A phenylalanine sits on a helix of the archease protein from unclassified Candidatus Altiarchaeales, among acidic and hydrophobic neighbours. This is the site for a 93-residue minibinder. All structures and outcomes here are computed predictions, untested by experiment.

Target: MQTIGMDFQYLDHTADLEFIAYGKSLGECFENAGHALFSAILGAGKEEIMEMGGKEVKEIELKAPELEILLHDWLAELLFLFDVDRMAFTYFTVEISGNGEYTLTASANYEPFDPDRHRIQTEVKAVTYHNMEIKQEGGLYTARVVCDI

Starting binder: RIERDPENNLELEVRDDRITSFSLDVDGNDRVLKIKAKDVDDVAKVILQLNENGRTQKVAVPPEERDGDEFSLPFEAKKGSPLIGRVGIRKKQ

The two are predicted to dock like this:
């Protein structure tokens, strides 16, 4: 029996942004992958970002034939919305269902990016499939992600 | 919403109603996505997110680099590669 109290961790010694996200469900794992991405972008911890509030909600629905494709598309959509619509995401609620074709539905809370309130610590160029891996061990889902910076 | 250039194997999701047209210039592996937009004085950036064979990349151009109402977004892609992209406009605040 394993117990993990960690939501995500960054891996050292890469020229890219690399993290592992954790969750007791696939939905929670994807939520924490989003938190890892935005903690890196904004240069703030998960708790600090969640305290910013973010009263606006973006509803997101995605479908993919594989979980790794779904994870990639999830993070890439969040990045696109940040880049284009200035959505600084603070909190996520993700549900994943399906068998043979996965459906993600999510509510993503955000506030408008404001350079007086936010900083961009890491400029993320792309979410990649490099070393991407989703697995379940001991009742815990893990998701490994590499982003180009 | 979804625009297609089947000759160049491109599917492009246009995420802003101000974008009125697009074309793709091809020179070997060099590509330039050209888009035309209205209300260009209110544009802070034009951003393309592109997926080629599973890799997402981003191209962003500021309005200072436009020619009239046209923005040019250069990228590289292999000839014949399926390209899935989305393009949007960041407004001035």
């Amino acid at each position: 029996m394993q117990t993990i109290g960690m939501d995500f961790q960054y891996l050292d010694h890469t020229a890219d942004l690399e993290f592992i996200a954790y969750g007791k469900s696939l939905g929670e794992c994807f939520e924490n992958a989003g938190h890892a991405l935005f903690s890196a972008i904004l240069g703030a911890g998960k708790e600090e970002i969640m305290e910013m509030g973010g009263k606006e909600v973006k509803e997101i629905e995605l479908k993919a034939p594989e979980l790794e494709i779904l994870l990639h598309d999830w993070l890439a959509e969040l990045l696109f919305l940040f880049d284009v619509d200035r959505m600084a995401f603070t909190y996520f609620t993700v549900e994943i269902s399906g068998n043979g074709e996965y459906t993600l539905t999510a509510s993503a809370n955000y506030e408008p990016f404001d350079p007086d309130r936010h900083r961009i610590q890491t400029e993320v160029k792309a979410v990649t499939y490099h070393n991407m891996e989703i697995k379940q061990e001991g009742g815990l889902y893990t998701a490994r992600v590499v982003c180009d910076i | 919403r979804i625009e297609r250039d089947p000759e160049n194997n491109l599917e492009l999701e246009v995420r802003d109603d101000r974008i009125t047209s697009f074309s793709l210039d091809v020179d070997g592996n060099d590509r330039v996505l050209k888009i035309k937009a209205k209300d260009v004085d209110d544009v802070a950036k034009v951003i393309l997110q592109l997926n080629e064979n599973g890799r997402t990349q981003k191209v962003a151009v500021p309005p200072e680099e436009r020619d009239g109402d046209e923005f040019s977004l250069p990228f590289e892609a292999k000839k014949g590669s399926p390209l899935i992209g989305r393009v949007g406009i960041r407004k001035k605040q």

Each design makes one swap in the best design so far and is compared with it. Only swaps described as kept carry forward.

## Design 1

Problem: What does Ile47→Leu do in binder strand 5?

Solution: Predicted binding is weaker. Both side chains rest against the target's Asp83 and Val84, and binder Thr56 even gains contact with target Ala126, so the contacts don't explain the loss.

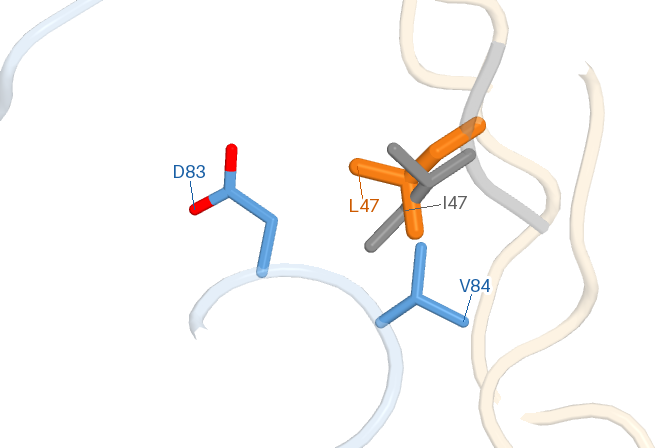
Ile47→Leu beside target Asp83 and Val84, with the old side chain gray, the new one orange and target residues blue. The close-ups each come from a single predicted structure, whose polar contacts are dashed; the text goes by what most predictions agree on, which may be fewer bonds.

## Design 2

Problem: How does Ile89→Tyr fare in binder strand 8?

Solution: The modelled interaction gets much weaker. Isoleucine only grazes target Val84, yet with tyrosine the binder cannot be placed reliably. The ring may be too bulky.

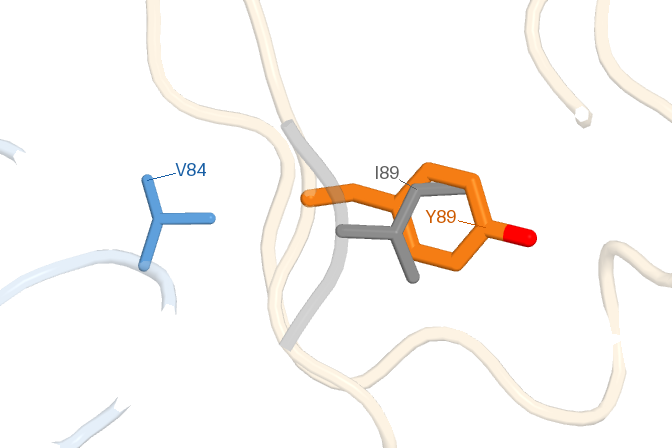
Ile89→Tyr near target Val84.

## Design 3

Problem: What follows from Arg90→Trp in binder strand 8?

Solution: Binding is far less likely, by the model. Arginine hydrogen-bonds to the backbone of target Asp83 and lies against target Arg86 despite their like charges. Tryptophan yields no dependable complex, perhaps because that bond is lost.

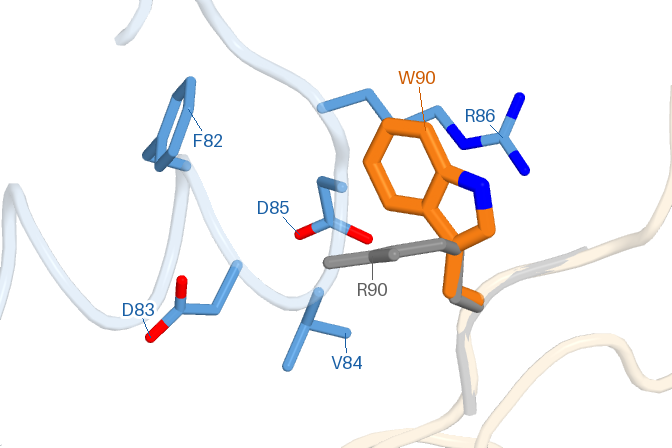
Arg90→Trp laid onto the earlier pose, with target Phe82 through Arg86.

## Design 4

Problem: What about a smaller side chain there, Arg90→Leu?

Solution: This design is predicted to bind far more weakly. Its placement is uncertain, but leucine's side chain cannot replace the hydrogen bond to target Asp83.

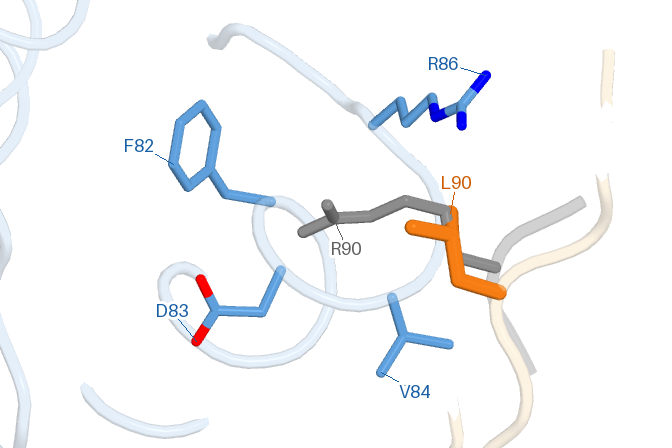
Arg90→Leu with target Phe82, Asp83, Val84 and Arg86.

## Design 5

Problem: In a binder loop, what does Arg15→His change?

Solution: It is predicted to weaken binding. Histidine still touches target Phe80 and hydrogen-bonds to target Asp85, but the salt bridge to target Glu77 disappears, a likely cost. Binder Gln49 also loses its hydrogen bond to target Ala76, and binder Lys58 its contact with target Lys125.

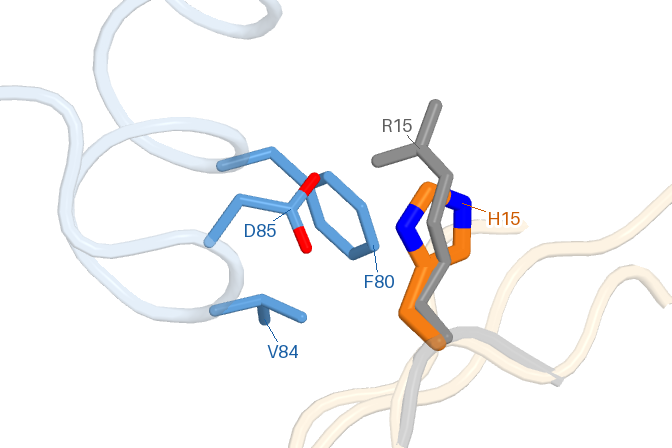
Arg15→His, the old binder laid onto the new pose, with target Phe80, Val84 and Asp85.

## Design 6

Problem: How does the binder's own Arg86→Ala, in strand 8, turn out?

Solution: The modelled interaction gets weaker. Alanine retains contact with target Phe80 but cannot form arginine's salt bridge to target Glu77, suggesting that the charge matters.

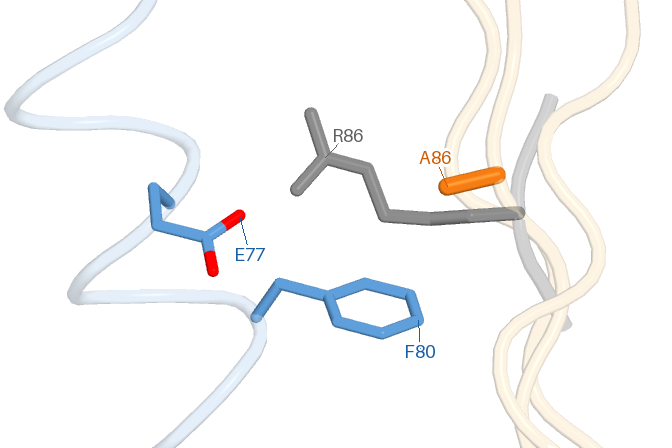
Binder Arg86→Ala with target Glu77 and Phe80.

## Design 7

Problem: What does Arg86→Tyr do at the same binder position?

Solution: Predicted binding is much weaker, and no reliable arrangement emerges. Tyrosine removes the charge that paired with target Glu77, and its ring may also crowd target Phe80.

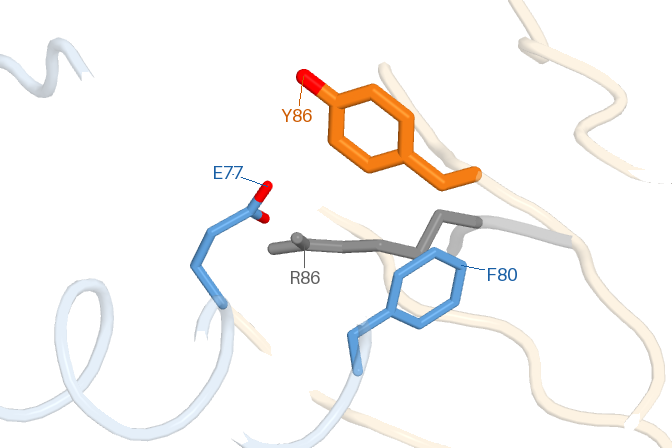
Binder Arg86→Tyr with target Glu77 and Phe80.

## Design 8

Problem: What is the effect of Gln93→Ala at the binder's tail?

Solution: Predicted binding is about the same, and the swap is not kept. Glutamine only brushes target Phe113, and alanine target Arg86, so probably little is at stake.

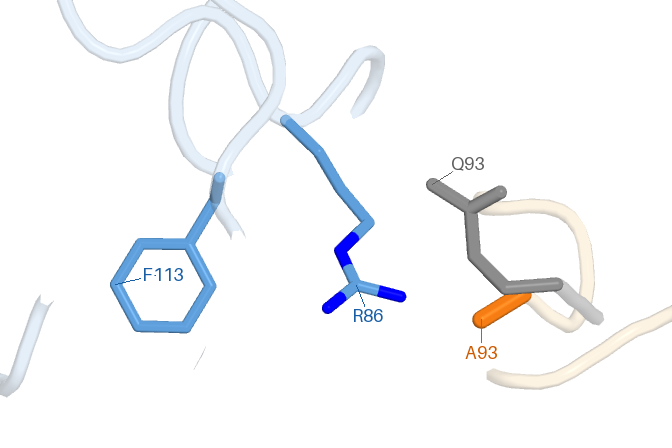
Gln93→Ala with target Arg86 and Phe113.

## Design 9

Problem: How does the binder loop respond to Arg15→Tyr?

Solution: The design is less likely to bind, by the model. Tyrosine spreads over the target's Phe80, Leu81, Val84 and Asp85, hydrogen-bonding to the last, and binder Thr56 gains contact with target Ala126. Apparently this does not repay the lost salt bridge to target Glu77.

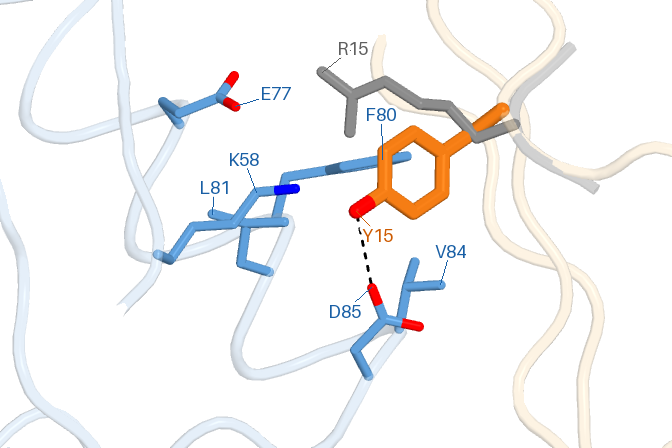
Arg15→Tyr with target Glu77, Phe80, Leu81, Val84 and Asp85.

## Design 10

Problem: What comes of Ile89→Trp in binder strand 8?

Solution: The swap is predicted to weaken binding greatly. As with tyrosine, the model finds no convincing complex, suggesting that this position, which hardly reaches the target, tolerates large rings poorly.

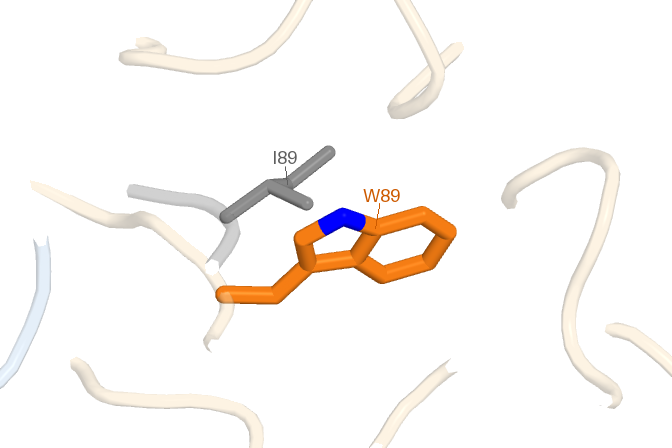
Ile89→Trp, with no target residue close enough to draw.

## Design 11

Problem: What does Gly54→Ser do in a binder loop?

Solution: The modelled interaction gets stronger, and the swap is kept. Glycine scarcely reaches target Tyr129, whereas serine settles against it. The small side chain may fill a gap or steady the loop.

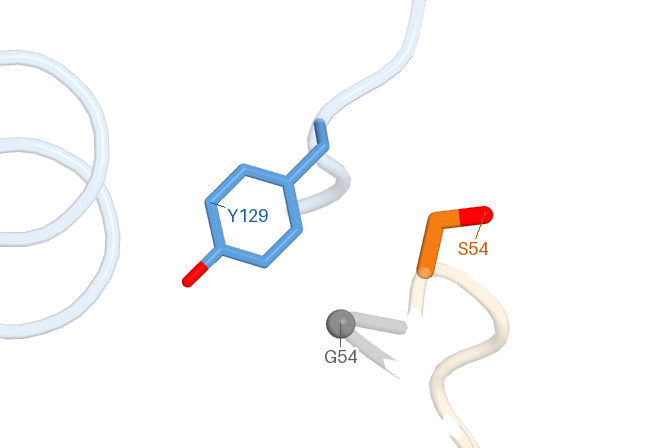
Gly54→Ser beside target Tyr129.

## Design 12

Problem: How does Arg86→Lys fare in binder strand 8?

Solution: This design is predicted to bind more tightly, so lysine is kept. It preserves the salt bridge to target Glu77 and the contact with target Phe80. Relative to the best design so far, binder Gln49 regains contact with target Ala76, and binder Thr56 its hydrogen bond to target His72. A slimmer cation may let the binder seat better.

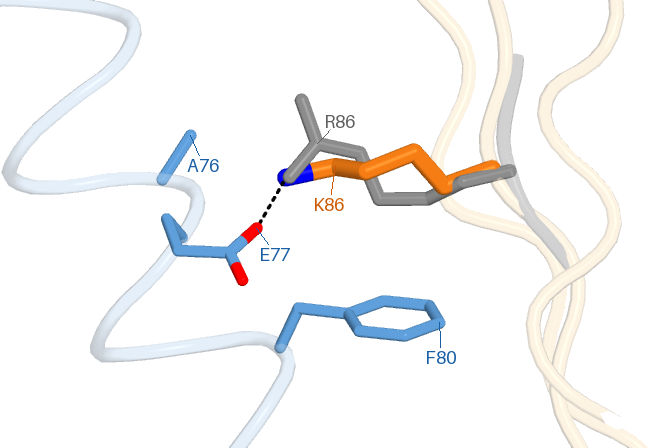
Binder Arg86→Lys with target Ala76, Glu77 and Phe80.

## Design 13

Problem: What happens with Arg90→Tyr on the same strand?

Solution: Predicted binding is far weaker. Like arginine, tyrosine lies against the target's Val84 and Arg86, but it hydrogen-bonds to that Arg86 instead of the Asp83 backbone. The original bond seems to matter more than relieving charge repulsion.

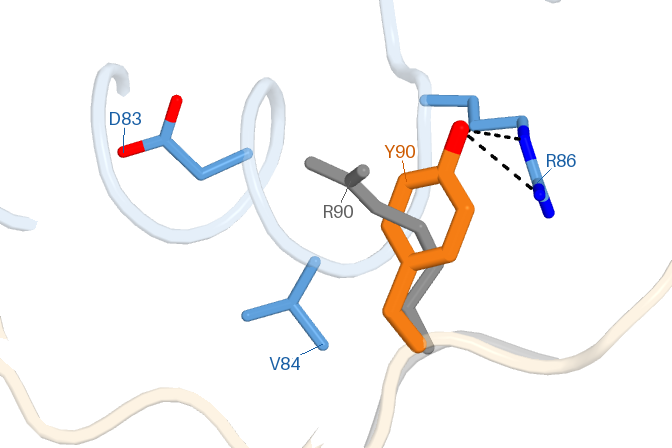
Arg90→Tyr with target Asp83, Val84 and Arg86.

## Design 14

Problem: How does Val87→Phe, also in binder strand 8, turn out?

Solution: By the model, binding becomes much less likely. Both residues merely skim target Phe80, so the contacts offer no explanation. The ring might disturb the binder's own packing.

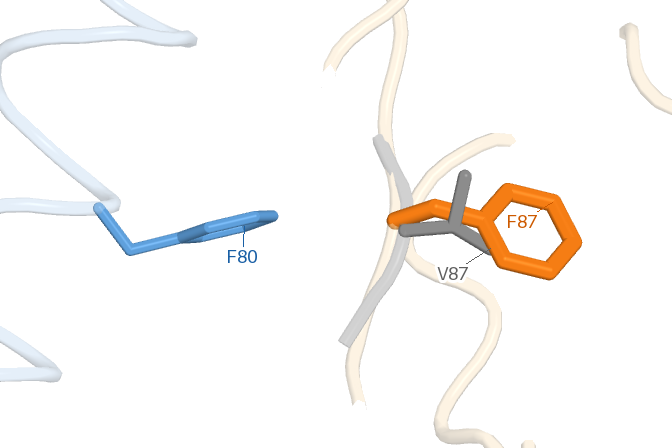
Val87→Phe near target Phe80.

## Design 15

Problem: What follows from Lys45→Met in binder strand 5?

Solution: The swap is predicted to strengthen binding and is kept. Neither residue touches the target consistently, so the contacts leave the gain unexplained. An indirect effect on the binder's sheet is possible.

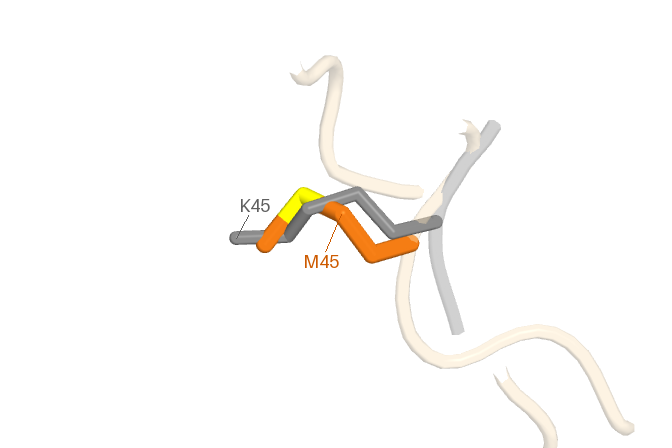
Lys45→Met, with no target residue close enough to draw.

## Design 16

Problem: What does Arg90→His do in binder strand 8?

Solution: The modelled interaction gets far weaker. Histidine stays against target Arg86, but its hydrogen bond goes to the backbone of target Val84 rather than Asp83. It may be too short to stand in for arginine.

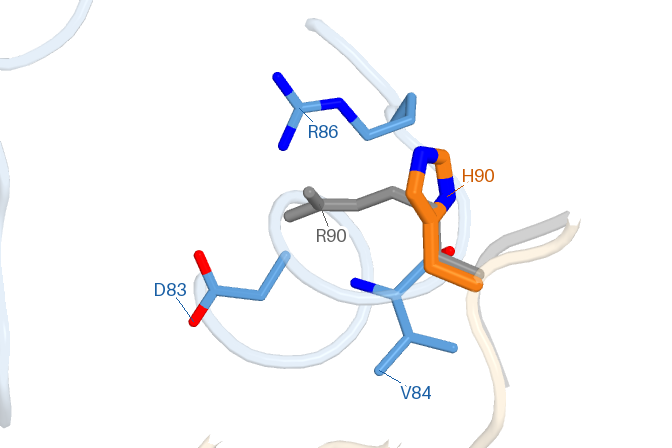
Arg90→His with target Asp83, Val84 and Arg86.

## Design 17

Problem: With Met45, Ser54 and Lys86 now in the binder, how does the loop swap Arg15→Tyr fare?

Solution: The design is predicted to bind much more weakly. Tyrosine touches the target's Glu77, Phe80 and Leu81, but a hydrogen bond replaces the Glu77 salt bridge. Binder Gln49 loses its hold on target Ala76, and binder Thr56 its hydrogen bond to target His72, suggesting a wider shift.

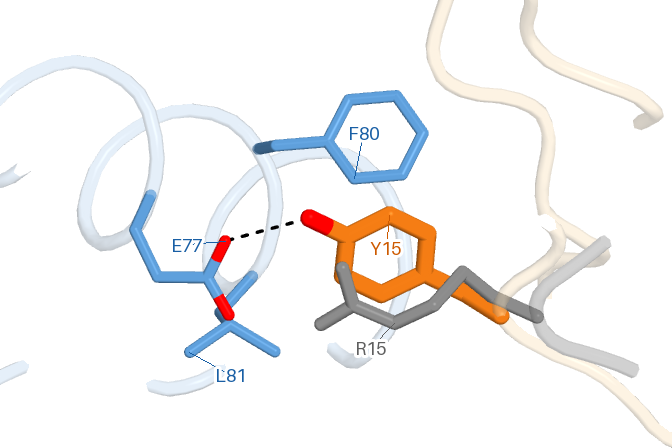
Arg15→Tyr with target Glu77, Phe80 and Leu81.

## What this target wants

The best overall is design 15, combining Lys45→Met, Gly54→Ser and Arg86→Lys. Its predicted binding is far stronger than the starting binder's, and its interface is modelled with confidence.

Final binder: RIERDPENNLELEVRDDRITSFSLDVDGNDRVLKIKAKDVDDVAMVILQLNENSRTQKVAVPPEERDGDEFSLPFEAKKGSPLIGKVGIRKKQ

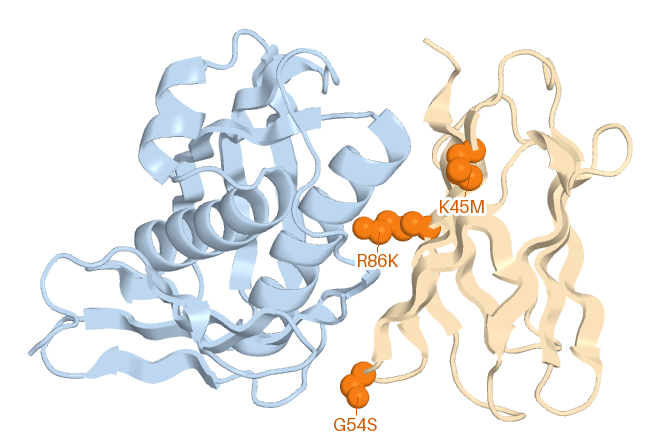
The whole final complex, target pale blue and binder pale orange, with side chains that differ from the start as orange spheres.

The predictions favor long, positive side chains that pair with target Glu77 while lying against target Phe80: arginine at binder position 15, and lysine ahead of arginine at 86. They strongly favor arginine at binder position 90, where it reaches the backbone of target Asp83. Tryptophan, leucine, tyrosine and histidine all fare far worse there.

Around these, the model prefers binder Ile47 over leucine against target Asp83 and Val84, serine over glycine at binder position 54 beside target Tyr129, and methionine over lysine at binder position 45. The binder's Gln49, Thr56 and Lys58 make polar contacts with the target's Ala76, His72 and Asp83 respectively, though no swap tests them.

The predictions argue against giving up either salt bridge to target Glu77, even for broader contact, and against aromatic rings at binder positions 15, 86, 87, 89 and 90.